# Editing a minibinder against an Aphanomyces euteiches C2 domain-containing protein

The target is a C2 domain-containing protein from Aphanomyces euteiches.

Target sequence: MHPGFPCSIRVTAVRAVQLDNVQKIGRQTPVCVVRVGHESHKSKPHLRGGLEPKWNATMEFHKVAAPSAFVEVEVRNVIIPQSLGKAKFTLSDVLNKTPATEGWFPLYRKKHTAGYVLLRLERIGLADVCPPTMTDDRVSFTIDSTPQEDCEYEQYFV

Starting binder: MSERPDPPLLFFQLDEEVRYSLRAERPEGSDTWTLELRDRSADPDPPRVLLRIGPITPDQLASDERMRGLPGAAYLPDIIAAMRALR

The two are predicted to dock like this:
């Protein structure tokens, strides 16, 4: 039932809109955190990104074991650590028989919708070590904010 | 201002155990959406489609009764709000 697994996936946290505002003074500085299984990556924060941050942050997750894997996303404010909302879904809901999907996911905070995050999710095989979609928009480069565990696939680049 | 509209695809998770979800898609240039209510418990790849609605506008969905009694019906106000917000 799991053809093509384990595999690698790429999640791009593109941007968010309509975020709740949690800072009394100044614009909030959102960061997007994504967890798949035991791997977690985060974007660079968008300094003073406010209610509509843009990260264009590509994160790769390796050894994803099954299509039922959960993808968990949280947007957080950095200076004063506080959640700006969370989303959770399964990989199979969004990457069923397509190599890539881009769509909006509501973020929830205290049982209300606290904004929407635009995510692109791509299934990549071991031969797809370079991102097939490279954005030209001066790109945030938070590619793998940290080396979670080894992975030679993280040497990209370009 | 964006040169292209936001992507016309919206994903909702309708329960904490991530068993039910809703995918809403709006064809480019359209005011209507197509919605699929999905259940992953029986066939996690691909999910089972319990109901497909559309083409439908957010206003029409607000009075539509086809989701009544189905998982996620309580989320219809949130779904409609997102459809309106992400035009």
């Amino acid at each position: 039932m799991h053809p093509g697994f384990p595999c690698s996936i790429r999640v791009t946290a593109v941007r968010a809109v309509q975020l709740d505002n949690v800072q009394k003074i100044g614009r909030q500085t959102p960061v997007c955190v994504v967890r798949v299984g035991h791997e977690s990556h985060k974007s660079k924060p968008h300094l003073r990104g406010g209610l509509e941050p843009k990260w264009n942050a590509t994160m790769e997750f390796h050894k994803v074991a099954a299509p039922s894997a959960f993808v968990e996303v949280e947007v957080r404010n950095v200076i004063i650590p506080q959640s700006l909302g969370k989303a959770k879904f399964t990989l199979s809901d969004v990457l069923n028989k397509t190599p890539a999907t881009e769509g909006w996911f509501p973020l929830y905070r205290k049982k209300h919708t606290a904004g929407y995050v635009l995510l692109r999710l791509e299934r990549i095989g071991l031969a797809d070590v370079c991102p097939p979609t490279m954005t030209d928009d001066r790109v945030s480069f938070t590619i793998d904010s940290t080396p979670q565990e080894d992975c030679e696939y993280e040497q990209y680049f370009v | 201002m964006s040169e292209r509209p936001d992507p016309p695809l919206l994903f909702f998770q309708l329960d904490e155990e991530v068993r039910y979800s809703l995918r809403a898609e709006r064809p480019e240039g359209s005011d209507t959406w197509t919605l699929e209510l999905r259940d992953r418990s029986a066939d996690p790849d691909p999910p089972r489609v319990l109901l497909r609605i559309g083409p439908i506008t957010p206003d029409q969905l607000a009075s539509d009764e086809r989701m009544r009694g189905l998982p996620g019906a309580a989320y219809l106000p949130d779904i409609i709000a997102a459809m309106r917000a992400l035009r």

All structures and outcomes here are computed predictions, and none has been confirmed by experiment.

## p.Phe12Met + p.Pro46Arg

In the starting binder, our initial template, Phe12 on the first strand rests against target Pro106, and loop residue Pro46 just grazes target Asn96. Versus the template, this variant is probably the stronger binder, so it becomes the new template.

Met12 still meets Pro106, while Arg46 finds no lasting partner. Elsewhere, binder Asp45 gains a hydrogen bond to target His2, and binder Ala85 reaches target Tyr116. Flexible methionine may fit the proline better, or replacing Pro46 may free the loop carrying Asp45. Neither edit can take the credit alone.

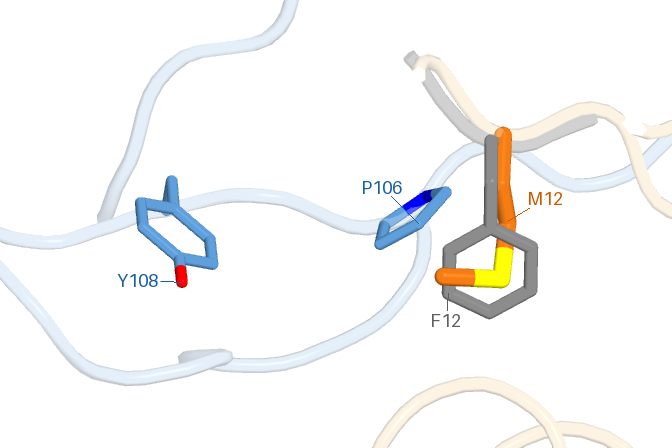
p.Phe12Met beside target Pro106 and Tyr108, with the old side chain gray, the new one orange and target residues blue. In every panel, a dashed line is a polar contact in that particular model; a bond that most other predictions lack is treated as absent in the text.

## p.Met12Phe + p.Leu86Ala

Binder Met12 lies against target Pro106, and Leu86, near the binder's C-terminus, leans on target Trp104. Set against the template, the variant's predicted binding is far inferior.

Phe12 keeps the proline contact, but Ala86 has no stable partner. The binder shifts, losing its Gln13 hydrogen bond to target Asp93 and its Ala85 contact with target Tyr116. Removing leucine's hydrophobic cover from the tryptophan is a plausible cost, though the return to Phe12 may contribute.

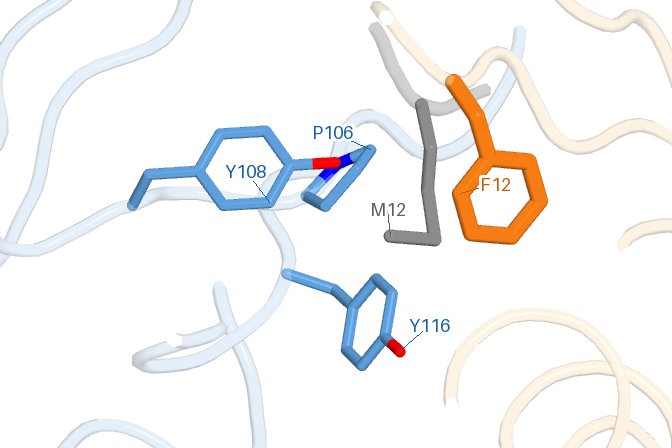
p.Met12Phe with target Pro106, Tyr108 and Tyr116.

## p.Ala82Val

Ala82, on the binder's second helix, sits against target Tyr116. The sequence containing valine is predicted to bind more loosely, so the template stays.

Val82 touches the same tyrosine, so the contacts alone don't explain the drop. My guess is that the helix lies close enough to the ring to leave little room beyond a methyl group.

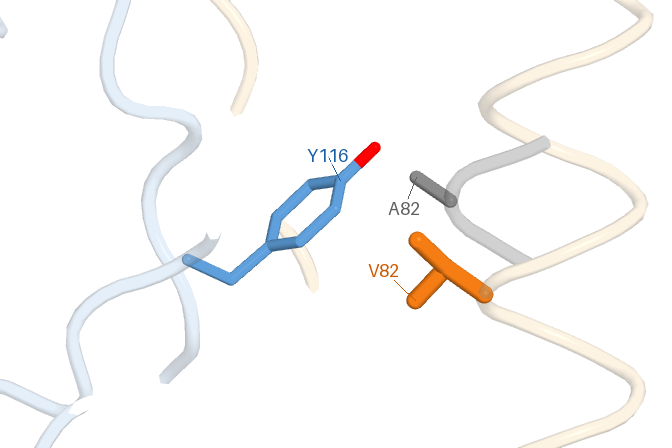
p.Ala82Val next to target Tyr116.

## p.Leu9Met + p.Gln13Tyr

Both positions are on the binder's first strand. Leu9 hydrogen-bonds backbone to backbone with target Trp104, while Gln13 contacts target Phe89 and hydrogen-bonds to Asp93. With these edits, the binder is expected to bind much less tightly.

In a shifted pose, Met9 lies against target Trp104 and Tyr116 without the backbone bond, and Tyr13 only brushes target Tyr108. The strand pairing seems disrupted, but either edit could be responsible.

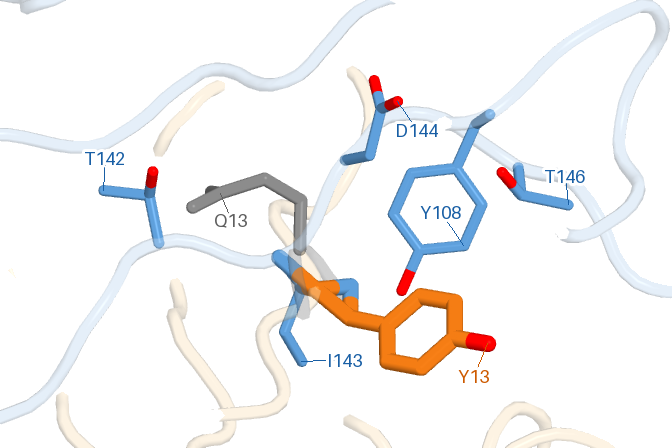
p.Gln13Tyr with target Tyr108, Thr142, Ile143, Asp144 and Thr146, the old binder overlaid on the new pose.

## p.Leu10Ala + p.Leu86Glu

Binder Leu10, on the first strand, and Leu86, in the tail, both touch target Trp104. The model says this pair greatly weakens the interface.

It cannot place the variant with confidence, so there are no new contacts to read. Shrinking one leucine and swapping the other for a charge probably strips the indole ring of its nonpolar surroundings, although the two effects can't be separated.

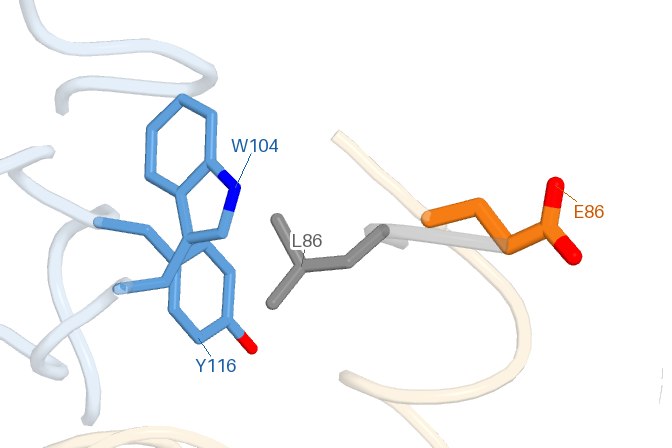
p.Leu86Glu near target Trp104 and Tyr116, with the variant overlaid on the template's pose.

## p.Phe11Leu + p.Asp78Tyr

Binder Phe11 nestles among target Val94, Thr101, Gly103 and Phe105, and its backbone pairs with Trp104. Asp78, on the second helix, skims target Tyr108 and Thr113. In this variant, predicted recognition of the target is far poorer than in the template.

No reliable pose emerges. Leucine may underfill the phenylalanine's site, tyrosine may crowd the helix face, or both.

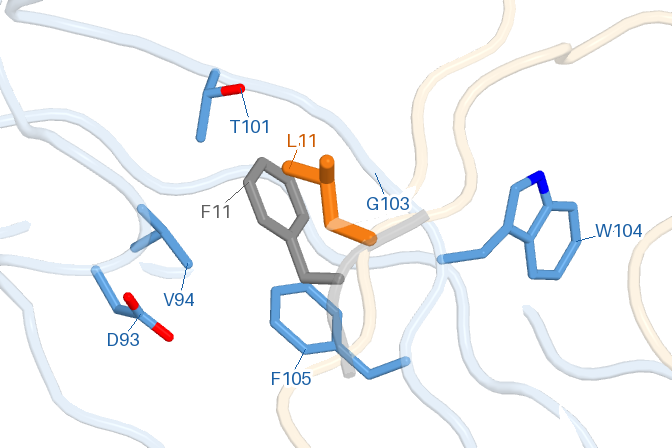
p.Phe11Leu among target Asp93, Val94, Thr101, Gly103, Trp104 and Phe105, with the variant overlaid on the template's pose.

## p.Ala82Tyr

This edit puts an aromatic ring where binder Ala82 meets target Tyr116. Versus the template, the variant is probably a much weaker binder.

The model finds no convincing way to seat it. Two tyrosines can stack in principle, but valine costs something here and tyrosine costs more, which suggests that space is the limit.

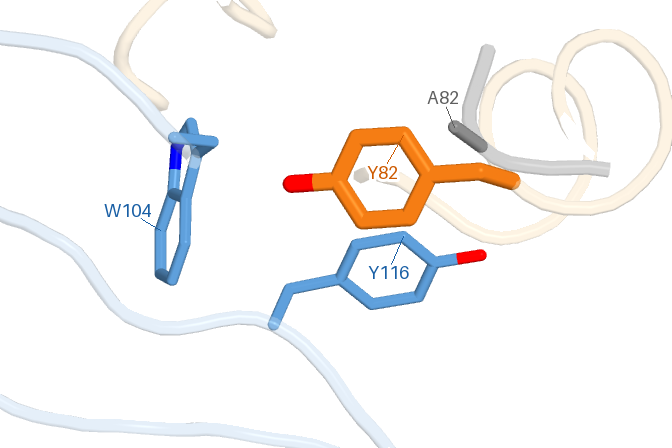
p.Ala82Tyr by target Trp104 and Tyr116, with the variant overlaid on the template's pose.

## p.Arg40His

Binder loop residue Arg40 hydrogen-bonds to target Thr90 and Ser92 and also rests on Thr90. Compared with the template, the variant's modelled binding comes out superior, and His40 is carried forward.

The histidine lies against target Thr90 and Asp93 without those hydrogen bonds. As the pose adjusts, binder Gln13 leaves target Phe89 and Asp93, bonds to the Lys88 backbone, and settles against Lys88 and Tyr108. A compact ring may let the binder seat better than a long arginine does, so the benefit could be partly indirect.

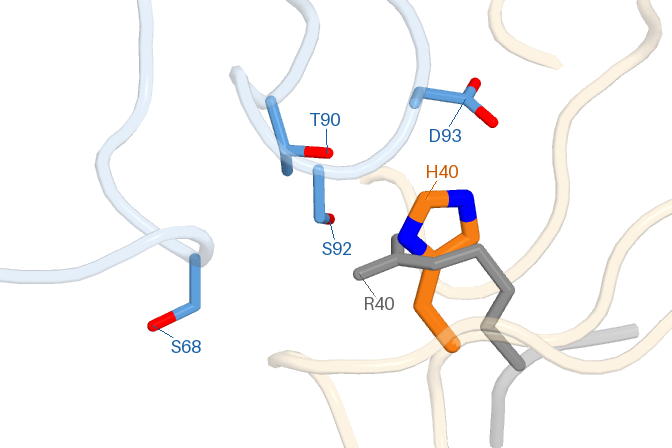
p.Arg40His with target Ser68, Thr90, Ser92 and Asp93.

## p.Leu9Tyr + p.Gln13Leu

Binder Leu9 pairs its backbone with target Trp104, and Gln13 now holds the target's Lys88 backbone while touching Lys88 and Tyr108. The sequence containing both edits is predicted to bind far more loosely.

Its placement is too uncertain to interpret. Leucine's side chain cannot supply glutamine's hydrogen bond, and tyrosine adds bulk to the paired strand, so either could matter.

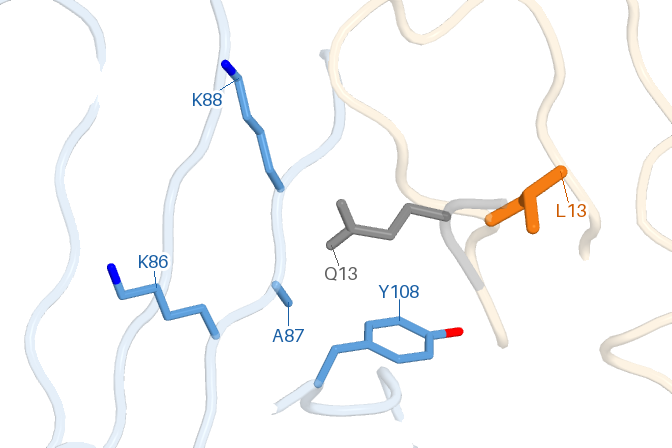
p.Gln13Leu near target Lys86, Ala87, Lys88 and Tyr108.

## p.Arg48Phe

Arg48, on the binder's fourth strand, has no persistent contact with the target. With phenylalanine there, the binder is expected to bind much less tightly.

Phe48 has no regular partner either, yet the pose moves. Binder Glu16 loses its salt bridge to target Lys111, and binder His40 leaves target Thr90. Local contacts offer no explanation, though the arginine might support the binder's own shape.

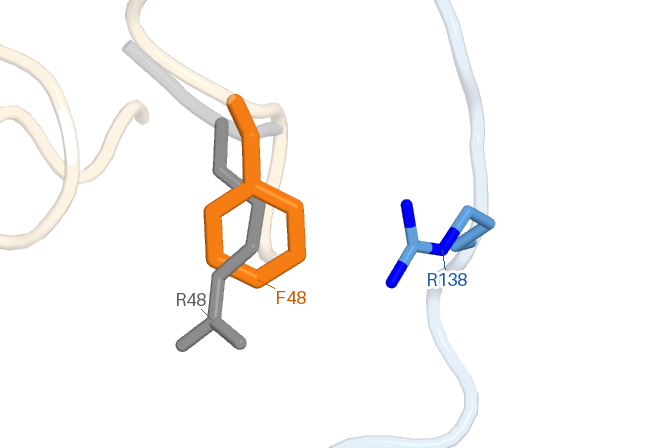
p.Arg48Phe with target Arg138, the old binder overlaid on the new pose.

## p.Phe11Leu

Here the edit comes alone, on the His40 template, where binder Phe11 touches target Val94 and Phe105 and pairs with the Trp104 backbone. The model says leucine weakens the interface.

Leu11 keeps the backbone bond and Phe105 but no longer reaches Val94. The binder shifts and its Leu9 picks up target Gly103, while its Gln13, His40 and Asp78 lose contacts with target Lys88, Thr90 and Thr113, respectively. The larger ring is probably needed to span this hydrophobic site, which may also account for part of the earlier result with p.Asp78Tyr.

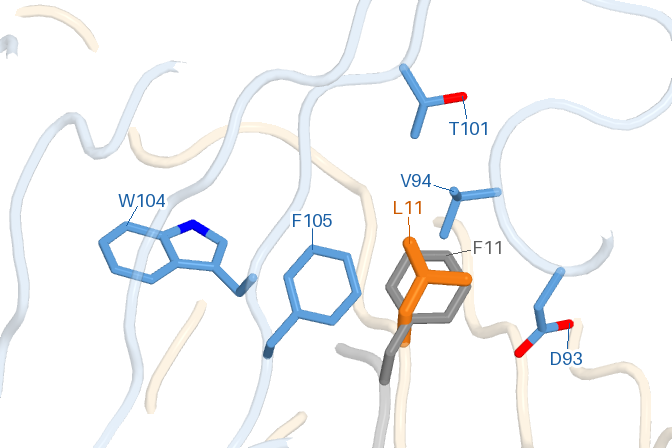
p.Phe11Leu with target Asp93, Val94, Thr101, Trp104 and Phe105.

## p.Val18Ala

Val18, in a binder loop, rests on target Phe70 and Lys88. In the alanine variant, predicted recognition is poorer than in the template.

Of those two, Ala18 retains only Phe70. The pose slides, with binder Gln13 giving up the target's Lys88 backbone bond and Tyr108 for Phe89, and binder His40 leaving target Thr90. Valine's extra methyl groups likely bridge the aromatic ring and the nonpolar stem of the lysine.

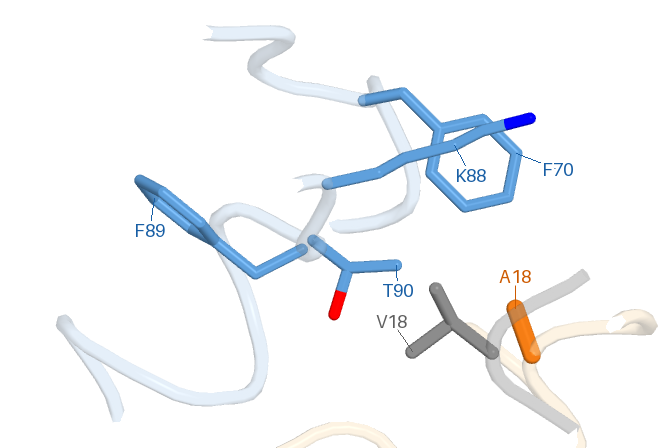
p.Val18Ala beside target Phe70, Lys88, Phe89 and Thr90.

## p.Leu9Phe

Binder Leu9, whose contact is its backbone bond to target Trp104, now changes on its own. Versus the template, this variant is probably a far weaker binder.

Phe9 keeps that bond and spreads over target Val94, Thr101, Glu102, Gly103 and Phe105. However, binder Phe11 moves off Val94 toward target Phe89 and Asp93, binder Leu10 loses Trp104, and the salt bridge to target Lys111 breaks. The new ring appears to compete for Phe11's site, so a well-connected residue can still unsettle its neighbours.

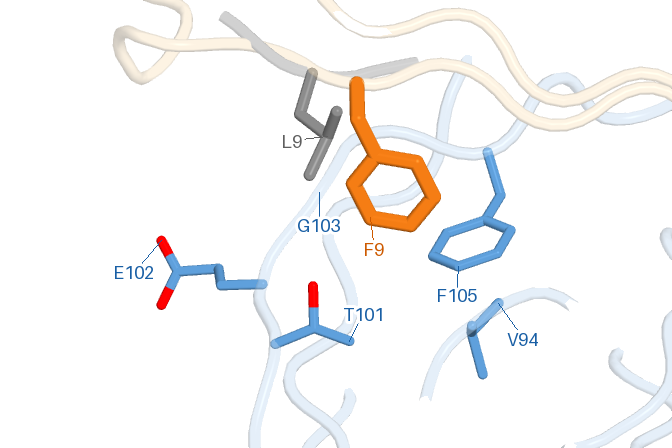
p.Leu9Phe against target Val94, Thr101, Glu102, Gly103 and Phe105.

## p.Glu16Val + p.Arg52Lys

Binder loop residue Glu16 forms a salt bridge with target Lys111, while Arg52 on the fourth strand makes no consistent target contact. Set against the template, the variant's computed binding is far inferior.

The model settles on no trustworthy arrangement. Valine cannot pair with a lysine's charge, which makes it the obvious suspect, but an effect of Lys52 isn't excluded.

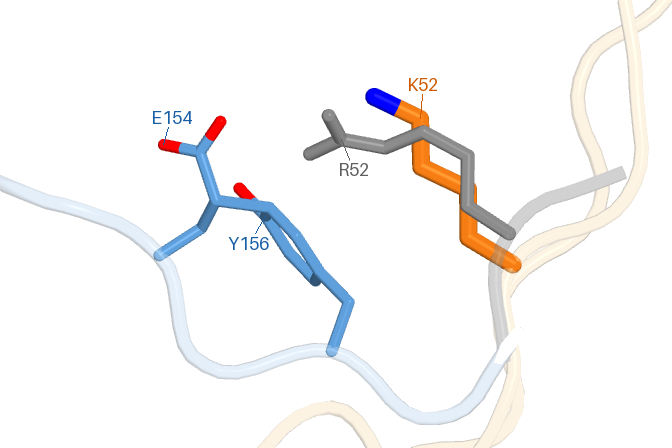
p.Arg52Lys with target Glu154 and Tyr156, the variant overlaid on the template's pose.

## p.Met12Ile

Binder Met12 sits on target Pro106. The sequence containing isoleucine is predicted to bind more loosely, and the template is kept.

Ile12 still touches the proline, but the binder moves, and its Gln13, Glu16 and His40 part from target Tyr108, Lys111 and Thr90, respectively. Branching close to the backbone may make isoleucine less accommodating than methionine.

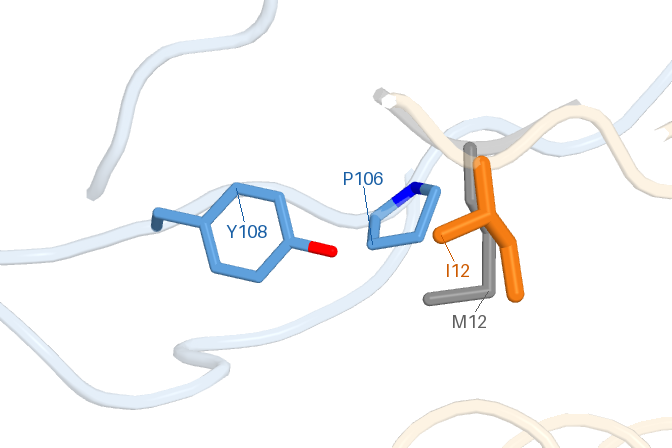
p.Met12Ile next to target Pro106 and Tyr108.

## What the predictions favor

The best design carries p.Phe12Met + p.Arg40His + p.Pro46Arg. It has a confidently modelled interface and is predicted to bind far better than the starting binder.

Final binder: MSERPDPPLLFMQLDEEVRYSLRAERPEGSDTWTLELRDHSADPDRPRVLLRIGPITPDQLASDERMRGLPGAAYLPDIIAAMRALR

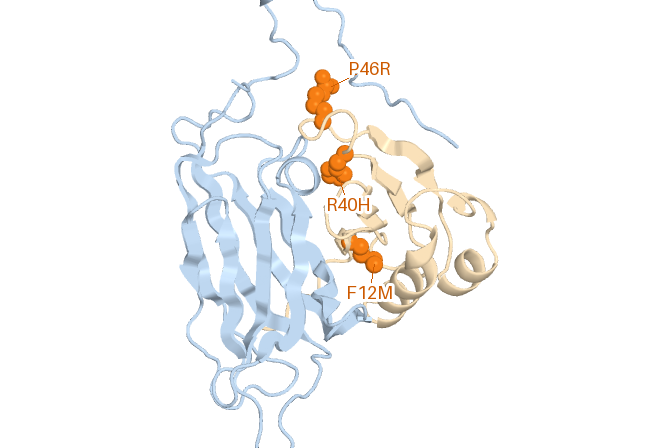
The final complex, with the target pale blue, the binder pale orange and side chains that differ from the start as orange spheres.

The predictions favor a binder strand that pairs with the target's Trp104 backbone through Leu9 and Phe11, with the Phe11 ring spanning target Val94 and Phe105. Around it they favor nonpolar side chains of the right size: binder Leu10 and Leu86 on target Trp104, flexible Met12 on Pro106, Val18 on Phe70 and Lys88, and small Ala82 against Tyr116.

At the polar edges, they favor histidine over arginine at binder position 40, beside target Thr90 and Asp93. The best design also keeps binder Gln13 bonded to the target's Lys88 backbone and Glu16 paired with target Lys111. Support for those two, as for Leu10 and Leu86, comes from combined edits and is less certain.

On this evidence, avoid extra bulk at binder positions 9 and 82, smaller side chains at 11 and 18, and isoleucine at 12. Don't assume that a residue without target contacts is free to change either, since p.Arg48Phe carries a large predicted cost.